Mutations in a nanobody modeled against glutathione-dependent peroxiredoxin

A strand methionine on glutathione-dependent peroxiredoxin offers both its backbone and its nonpolar side chain to the nanobody (VHH) examined here. All structures are computed, and every effect on binding is a prediction that no experiment has tested.

Target sequence: MRKKELQLILIINRRDNMQNYSLLFKDKRVAIFGLPGAFTPTCSSKHLPEYEAMADELLQHVDDIYCVSVNDKFVMDAWANSLNIEKVKTIPDGNGDFTSEILMLVDKSNKGFGKRSWRYSAILKDGVIEKMFIEEGKGHNVPTDYDPYEVSDPKTMLKYLKGE

Starting nanobody: QVQLQESGGGLVQAGGSLRLSCAASGRTEDIFFVGWFRQAPGKEREFVATVEWNGDRTVYADFVKGRFTLSRDNAKNMVYLQMNSLKPEDTAVYYCGALVRDPDSGIRSYEAYWGQGTQVTVSS

Folding the sequences together gives this model.
Amino acid sequence: MRKKELQLILIINRRDNMQNYSLLFKDKRVAIFGLPGAFTPTCSSKHLPEYEAMADELLQHVDDIYCVSVNDKFVMDAWANSLNIEKVKTIPDGNGDFTSEILMLVDKSNKGFGKRSWRYSAILKDGVIEKMFIEEGKGHNVPTDYDPYEVSDPKTMLKYLKGE
Amino acid sequence: QVQLQESGGGLVQAGGSLRLSCAASGRTEDIFFVGWFRQAPGKEREFVATVEWNGDRTVYADFVKGRFTLSRDNAKNMVYLQMNSLKPEDTAVYYCGALVRDPDSGIRSYEAYWGQGTQVTVSS
Repeated sequence: MRKKELQLILIINRRDNMQNYSLLFKDKRVAIFGLPGAFTPTCSSKHLPEYEAMADELLQHVDDIYCVSVNDKFVMDAWANSLNIEKVKTIPDGNGDFTSEILMLVDKSNKGFGKRSWRYSAILKDGVIEKMFIEEGKGHNVPTDYDPYEVSDPKTMLKYLKGE
Repeated sequence: QVQLQESGGGLVQAGGSLRLSCAASGRTEDIFFVGWFRQAPGKEREFVATVEWNGDRTVYADFVKGRFTLSRDNAKNMVYLQMNSLKPEDTAVYYCGALVRDPDSGIRSYEAYWGQGTQVTVSS
């Protein structure tokens, strides 16, 4: 069978923003990564800075790199500026619609965060998931010290992109 | 590998109902989530409804507005889409799609699988 028939087309539609995400991803191969929140410890000390540090290598294989978080634009902008982020772009998913459609929206109310993203990364080709790396143990209100960062990192993604 | 086969499409009058079925076979224990997507002529393929294979939360596109219900029977590896109150704008090819764990990677990662699609036509 044709390999294209084996790809999940995750067409992300919002009634008020139906074209927004599809326009960002149309005719492109992009790397995205989703994380629990701007200004939070692992996101600020590891996940976002690591993608920024490896951005030049990643951009040899993808057209753009996006950080997705359930935060508004003002929070995402302030966060990115505080970390001197220049190459990674942010997608403020403040209503959680994108994150919900990709099935990564989880309840983190036991941390006082409300609804947030589980930690993941993905390659999208023309808006279709090509490959996705999802951290182990996805669930609602997981123990507050449980926040794995093992497969959604940029080294793992680059290895995939190089065919290694 | 996972194979997906849709059935249940056809011609129906506006206001009518159809039930689509998706049979999954192969390495179904590796399915992470599964769902329905549709593509009308000249339009982009769009999400309709998805659910985690072993979870309880279903996500629906806004245009569904309670008219469609996704259900599944994991013992039979079946996923269903009950479509009620059908409108002419629901006319499309409906695809079953799944995100499945890649068994050949030493890393936990996932790839997409699709069925061949089933035509739904809603006449006015």

Numbering is sequential along each chain and follows no antibody scheme. The methionine is target Met132, which pairs with nanobody Tyr110 in CDR3. CDR1 and CDR2 lie against the target's Leu103 region, and the framework meets its N-terminal segment. Each variant is compared with the parent, the best design up to that point.

With methionine in place of Ala112 in CDR3, the first variant ranks far better. The alanine lies against target Gln7, whereas the longer, flexible methionine reaches Ile129, a suitable nonpolar partner. The pose shifts, and framework Phe37 and Trp114 leave target Leu8, with Trp114 also leaving Gln7. The gain may reflect both the new packing and this reseating. The variant becomes the parent.

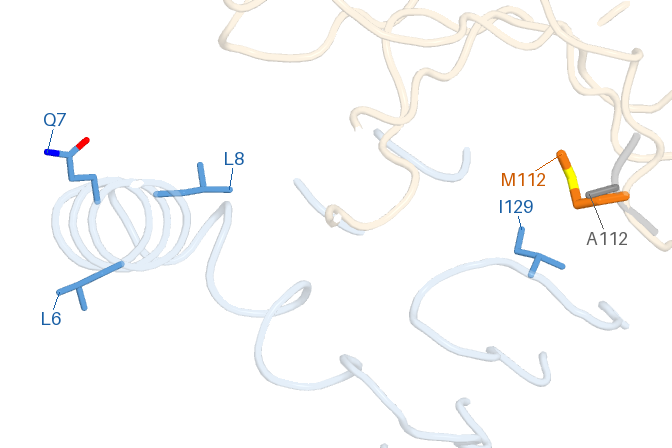
Methionine in place of Ala112 near target Gln7, Leu8 and Ile129, with the old side chain gray, the new one orange and target residues blue. Dashes in these pictures mark polar contacts in a single prediction; some don't hold up in repeat predictions, and the text doesn't count them.

Valine in place of Leu99, also in CDR3, ranks far worse. The leucine rests on target Met132, and the variant cannot be placed reliably on the target. Valine is shorter and branches closer to the backbone, so it probably fails to reach the methionine.

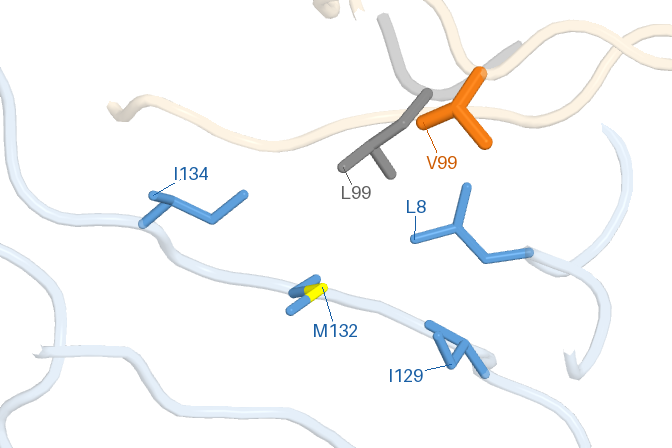
Valine in place of Leu99, with target Ile129, Met132 and Ile134.

A variant with histidine in place of CDR3 Arg108 ranks worse. Arginine lies along target Glu136 and forms a salt bridge with it. Histidine still touches and hydrogen-bonds to Glu136, and its backbone pairs with that of Ile134. Being mostly uncharged, however, it gives up the salt bridge, which likely explains the decline.

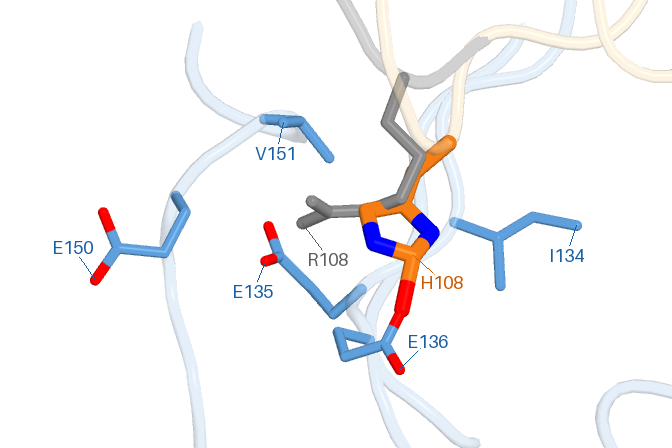
Histidine in place of Arg108, with target Ile134, Glu135 and Glu136.

Asparagine in place of Tyr110 leaves the design ranking far worse. The tyrosine shares a backbone hydrogen bond with target Met132 and covers Met132 and Ile134 with its side chain. With asparagine, no dependable binding mode emerges. It could in principle make the same backbone bond, so the missing ring is the likelier cause.

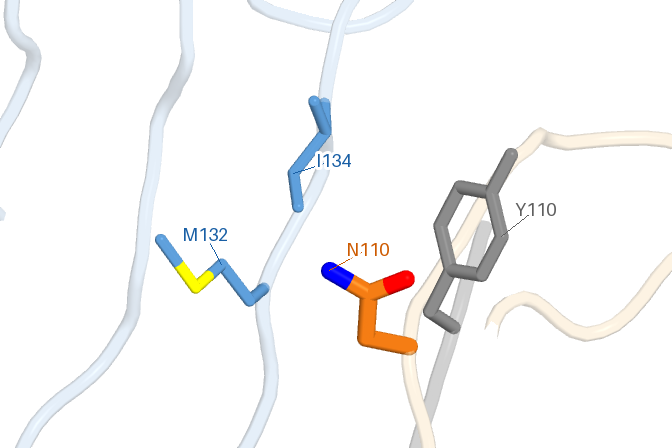
Asparagine in place of Tyr110, with target Met132 and Ile134.

In CDR1, aspartate in place of Phe32 ranks far worse. The phenyl ring nestles against target Met104, Ile134 and Lys138, all of which the aspartate only grazes. Although a lysine is nearby, this largely nonpolar pocket appears ill suited to a short, charged group.

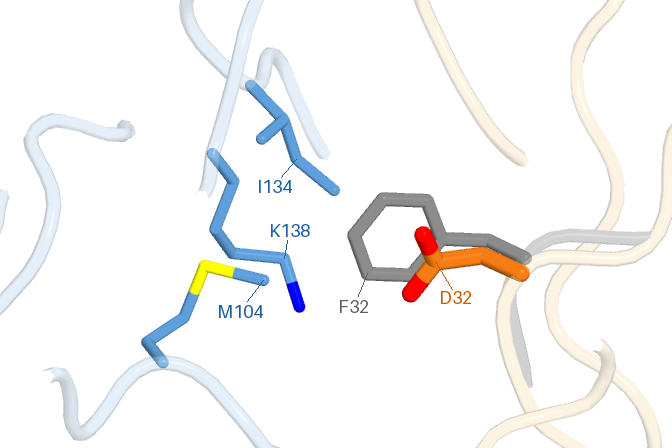
Aspartate in place of Phe32, with target Met104, Ile134 and Lys138.

Glutamine in place of CDR3 Arg101 leaves the ranking essentially unchanged. Neither residue keeps a lasting contact with the target, which fits the indifference to losing this charge. The parent is retained.

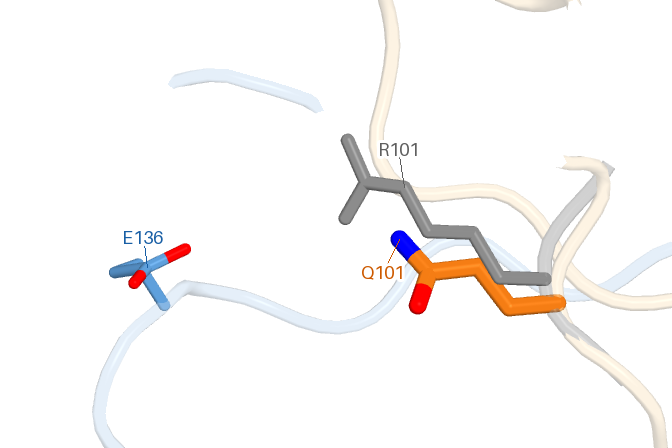
Glutamine in place of Arg101, with target Glu136.

The next variant has serine in place of Thr50 in CDR2, with phenylalanine in place of Ile107 and asparagine in place of Tyr110 in CDR3, and it ranks far worse. In the parent, Thr50 skims target Glu101 and Leu103, Ile107 leans on Phe133, and Tyr110 holds Met132 and Ile134. The variant's placement is uncertain. Asn110 has a similar effect alone, so little can be learned about the other two mutations.

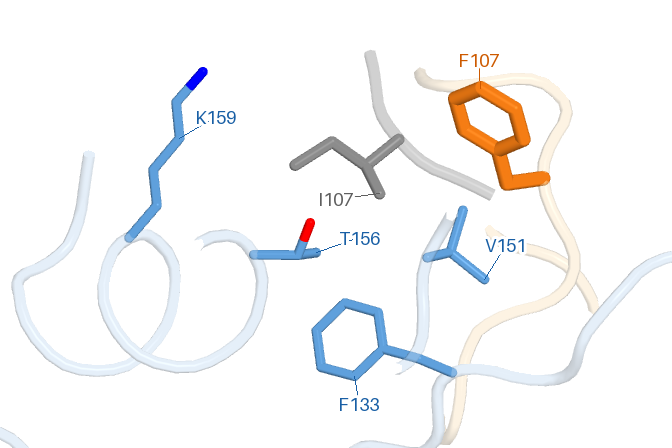
Phenylalanine in place of Ile107, laid onto the parent's pose, with target Phe133, Val151 and Thr156.

Three CDR2 mutations, tyrosine in place of Glu52, tyrosine in place of Arg57 and methionine in place of Val59, together rank far worse. In the parent, Glu52 touches target Leu103 and forms a salt bridge with Lys138, Arg57 hydrogen-bonds to Ser100, and Val59 sits against Ser100 and Leu103. No convincing complex is predicted for the variant. Lost charge pairing and added bulk are both plausible causes, and cannot be separated.

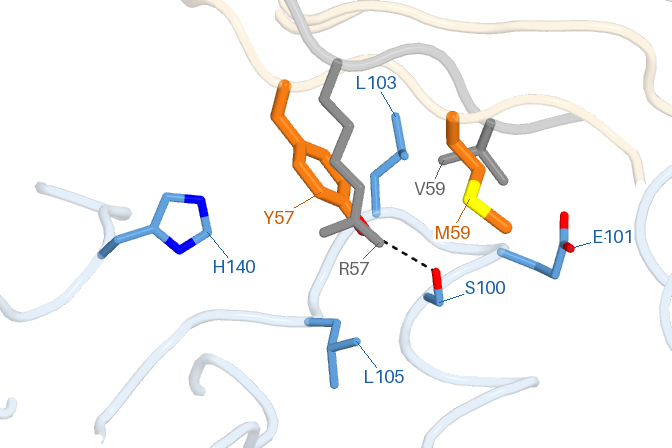
Tyrosine in place of Arg57 and methionine in place of Val59, with target Ser100, Glu101, Leu103 and Leu105.

Combining leucine in place of Phe32, aspartate in place of Glu52 and serine in place of CDR3 Asp102 gives a variant that ranks worse. Leu32 retains only a faint contact with target Ile134, and Asp52 falls short of its predecessor's hold on Leu103 and Lys138. Ser102 trades a salt bridge with Lys131 for a hydrogen bond. The pose shifts, and framework Glu44 gains a salt bridge with target Lys26. All three side chains are smaller, suggesting that reach matters, although none can be blamed individually.

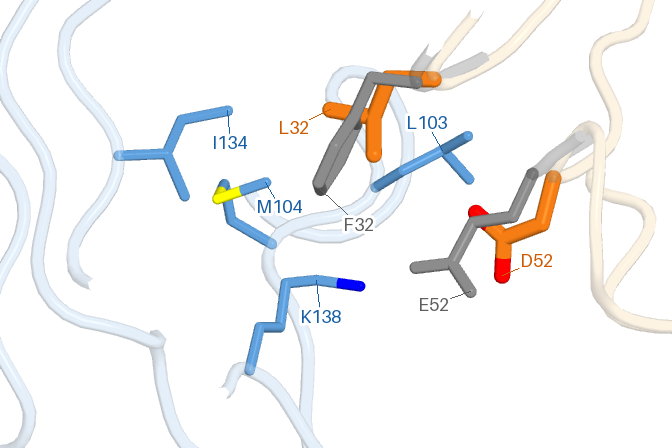
Leucine in place of Phe32 and aspartate in place of Glu52, with target Leu103, Met104, Ile134 and Lys138.

A variant carrying aspartate in place of CDR1 Glu29, lysine in place of Arg57 and valine in place of Ile107 ranks better. Position 29 has no persistent target contact in either form. Lys57 loses the hydrogen bond to target Ser100 and only brushes Ser100, Leu103 and Leu105. Val107 keeps the packing on Phe133 and adds Thr156, while nanobody Glu44 pairs with target Lys26. The smaller valine may fit more snugly, but its contribution is not isolated. All three mutations pass into the new parent.

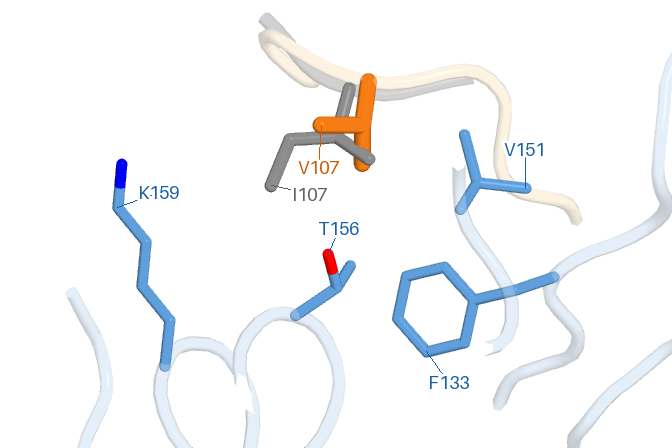
Valine in place of Ile107, with target Phe133, Val151 and Thr156.

With isoleucine in place of Glu111 in CDR3, the design ranks about level with the parent. The glutamate hardly engages target Glu130 and Lys131, whereas isoleucine packs against Lys131, presumably along its hydrocarbon stem. Nanobody Val107 loses its contact with Thr156, which may offset the gain. The mutation is not adopted.

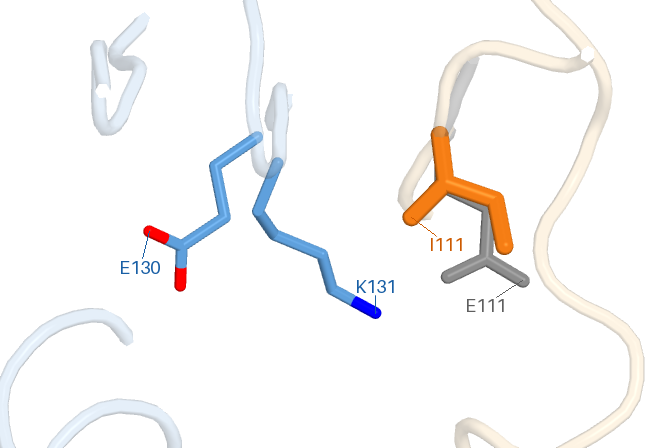
Isoleucine in place of Glu111, with target Glu130 and Lys131.

Arginine in place of CDR1 Phe33, valine in place of Lys57, isoleucine in place of Val107 and aspartate in place of CDR3 Ser109 jointly rank far worse. In the parent, Phe33 covers target Leu103, Lys57 is peripheral, and Val107 meets Phe133 and Thr156. Ser109 fits against Lys131 and Phe133 and hydrogen-bonds to the lysine. The variant finds no well-defined position on the target. Ile107 is tolerated in earlier parents, so suspicion falls mainly on the charges introduced beside Leu103 and Phe133.

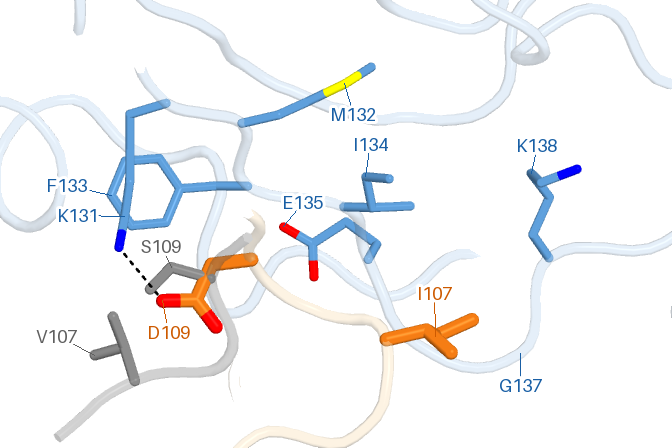
Aspartate in place of Ser109 and isoleucine in place of Val107, with target Lys131, Met132, Phe133 and Ile134.

Phenylalanine in place of Tyr110 makes no real difference to the ranking. The backbone bond to target Met132 and the packing on Met132 and Ile134 survive, although the pose shifts and nanobody Glu44 moves away from the like-charged target Asp27. Set beside the asparagine result, this suggests that the ring matters and the hydroxyl is dispensable. The parent stays as it is.

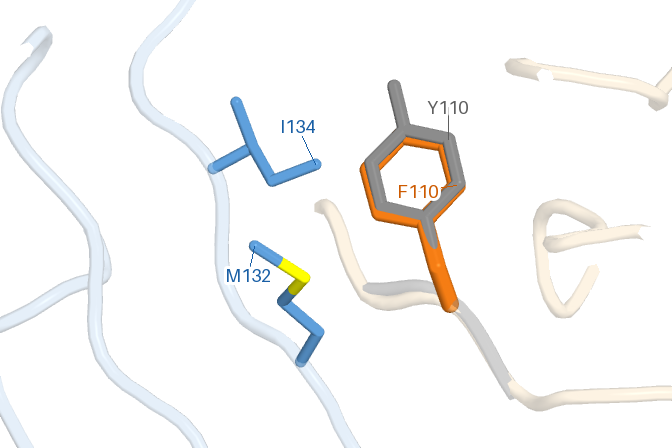
Phenylalanine in place of Tyr110, with target Met132 and Ile134.

Another variant has glycine in place of Glu52, glutamate in place of Lys57, lysine in place of Leu99 and glycine in place of Ser109, and ranks far worse. Its position on the target is unresolved. The glycines remove the side chains that bond to target Lys138 and Lys131, Glu57 reverses a peripheral charge, and Lys99 brings a charge to where leucine meets Met132. Any of these could contribute.

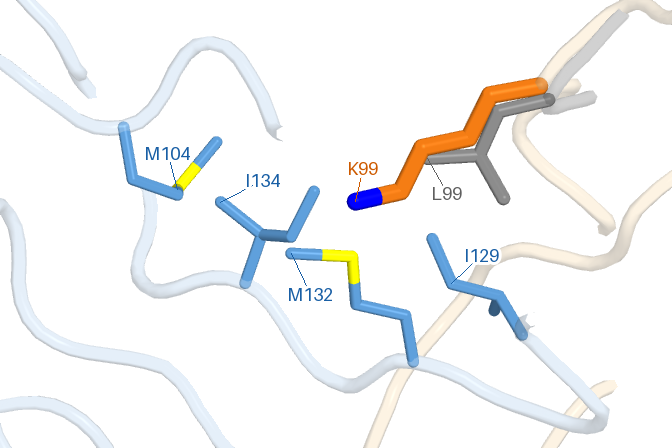
Lysine in place of Leu99, laid onto the parent's pose, with target Met104, Ile129, Met132 and Ile134.

With arginine in place of Lys57, serine in place of CDR3 Gly106, phenylalanine in place of Tyr110 and isoleucine in place of Glu111, the design ranks better. Arg57 lies near the like-charged target Lys115 and does not recover its earlier bond to Ser100. Position 106 remains without a stable target contact. Phe110 keeps the backbone bond to Met132 and packs on Ile134, though no longer on Met132. Ile111 lies against Lys131, and nanobody Val107 gains a contact with Val151. Phe110 and Ile111 are each neutral alone, and the contacts do not clearly explain the joint gain. All four mutations are kept.

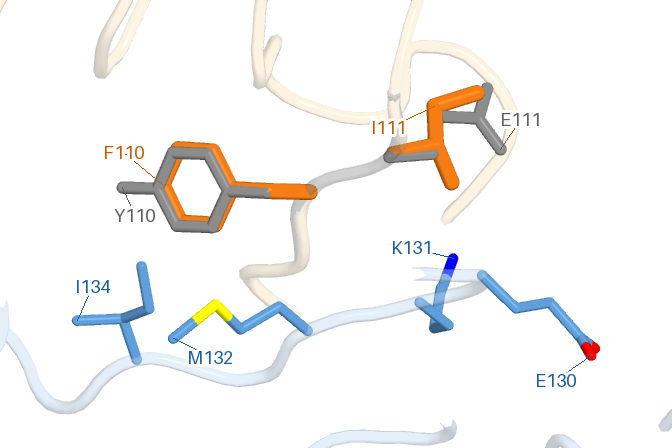
Phenylalanine in place of Tyr110 and isoleucine in place of Glu111, with target Glu130, Lys131, Met132 and Ile134.

This variant is the best overall, ranking far better than the start with a confidently predicted interface. It differs from the start by Asp29, Ser106, Val107, Phe110, Ile111 and Met112.

Final nanobody: QVQLQESGGGLVQAGGSLRLSCAASGRTDDIFFVGWFRQAPGKEREFVATVEWNGDRTVYADFVKGRFTLSRDNAKNMVYLQMNSLKPEDTAVYYCGALVRDPDSSVRSFIMYWGQGTQVTVSS

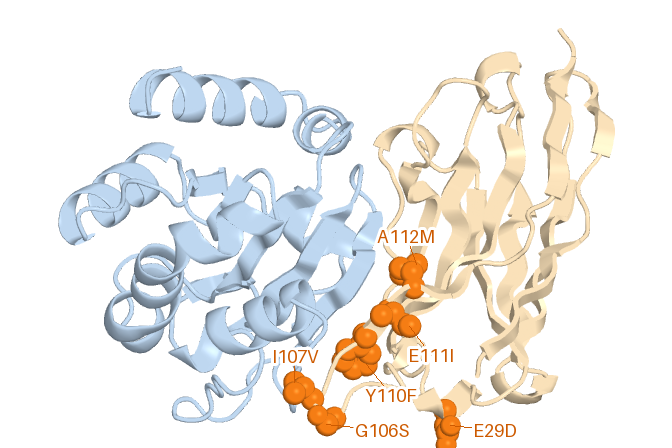
The whole final complex, with the target pale blue, the nanobody pale orange and the side chains that differ from the start as orange spheres.

The predictions favor a binder that pairs its backbone with target Met132 and covers the surrounding nonpolar surface. On the nanobody, that means aromatic rings at positions 32 and 110 against target Ile134, leucine at 99 against Met132, and methionine at 112 reaching Ile129. Arginine at 108 is preferred opposite Glu136. Evidence from combined mutations, which is less direct, supports keeping Phe33 and Val59 on target Leu103, a compact nonpolar residue at 107 on Phe133, Glu52 opposite Lys138, and Asp102 and Ser109 beside Lys131. Positions 101 and 111 tolerate the alternatives tried. The models disfavor small polar or charged replacements for the rings at 32 and 110, a shorter side chain at 99, and changes that give up the salt bridges around the nonpolar patch.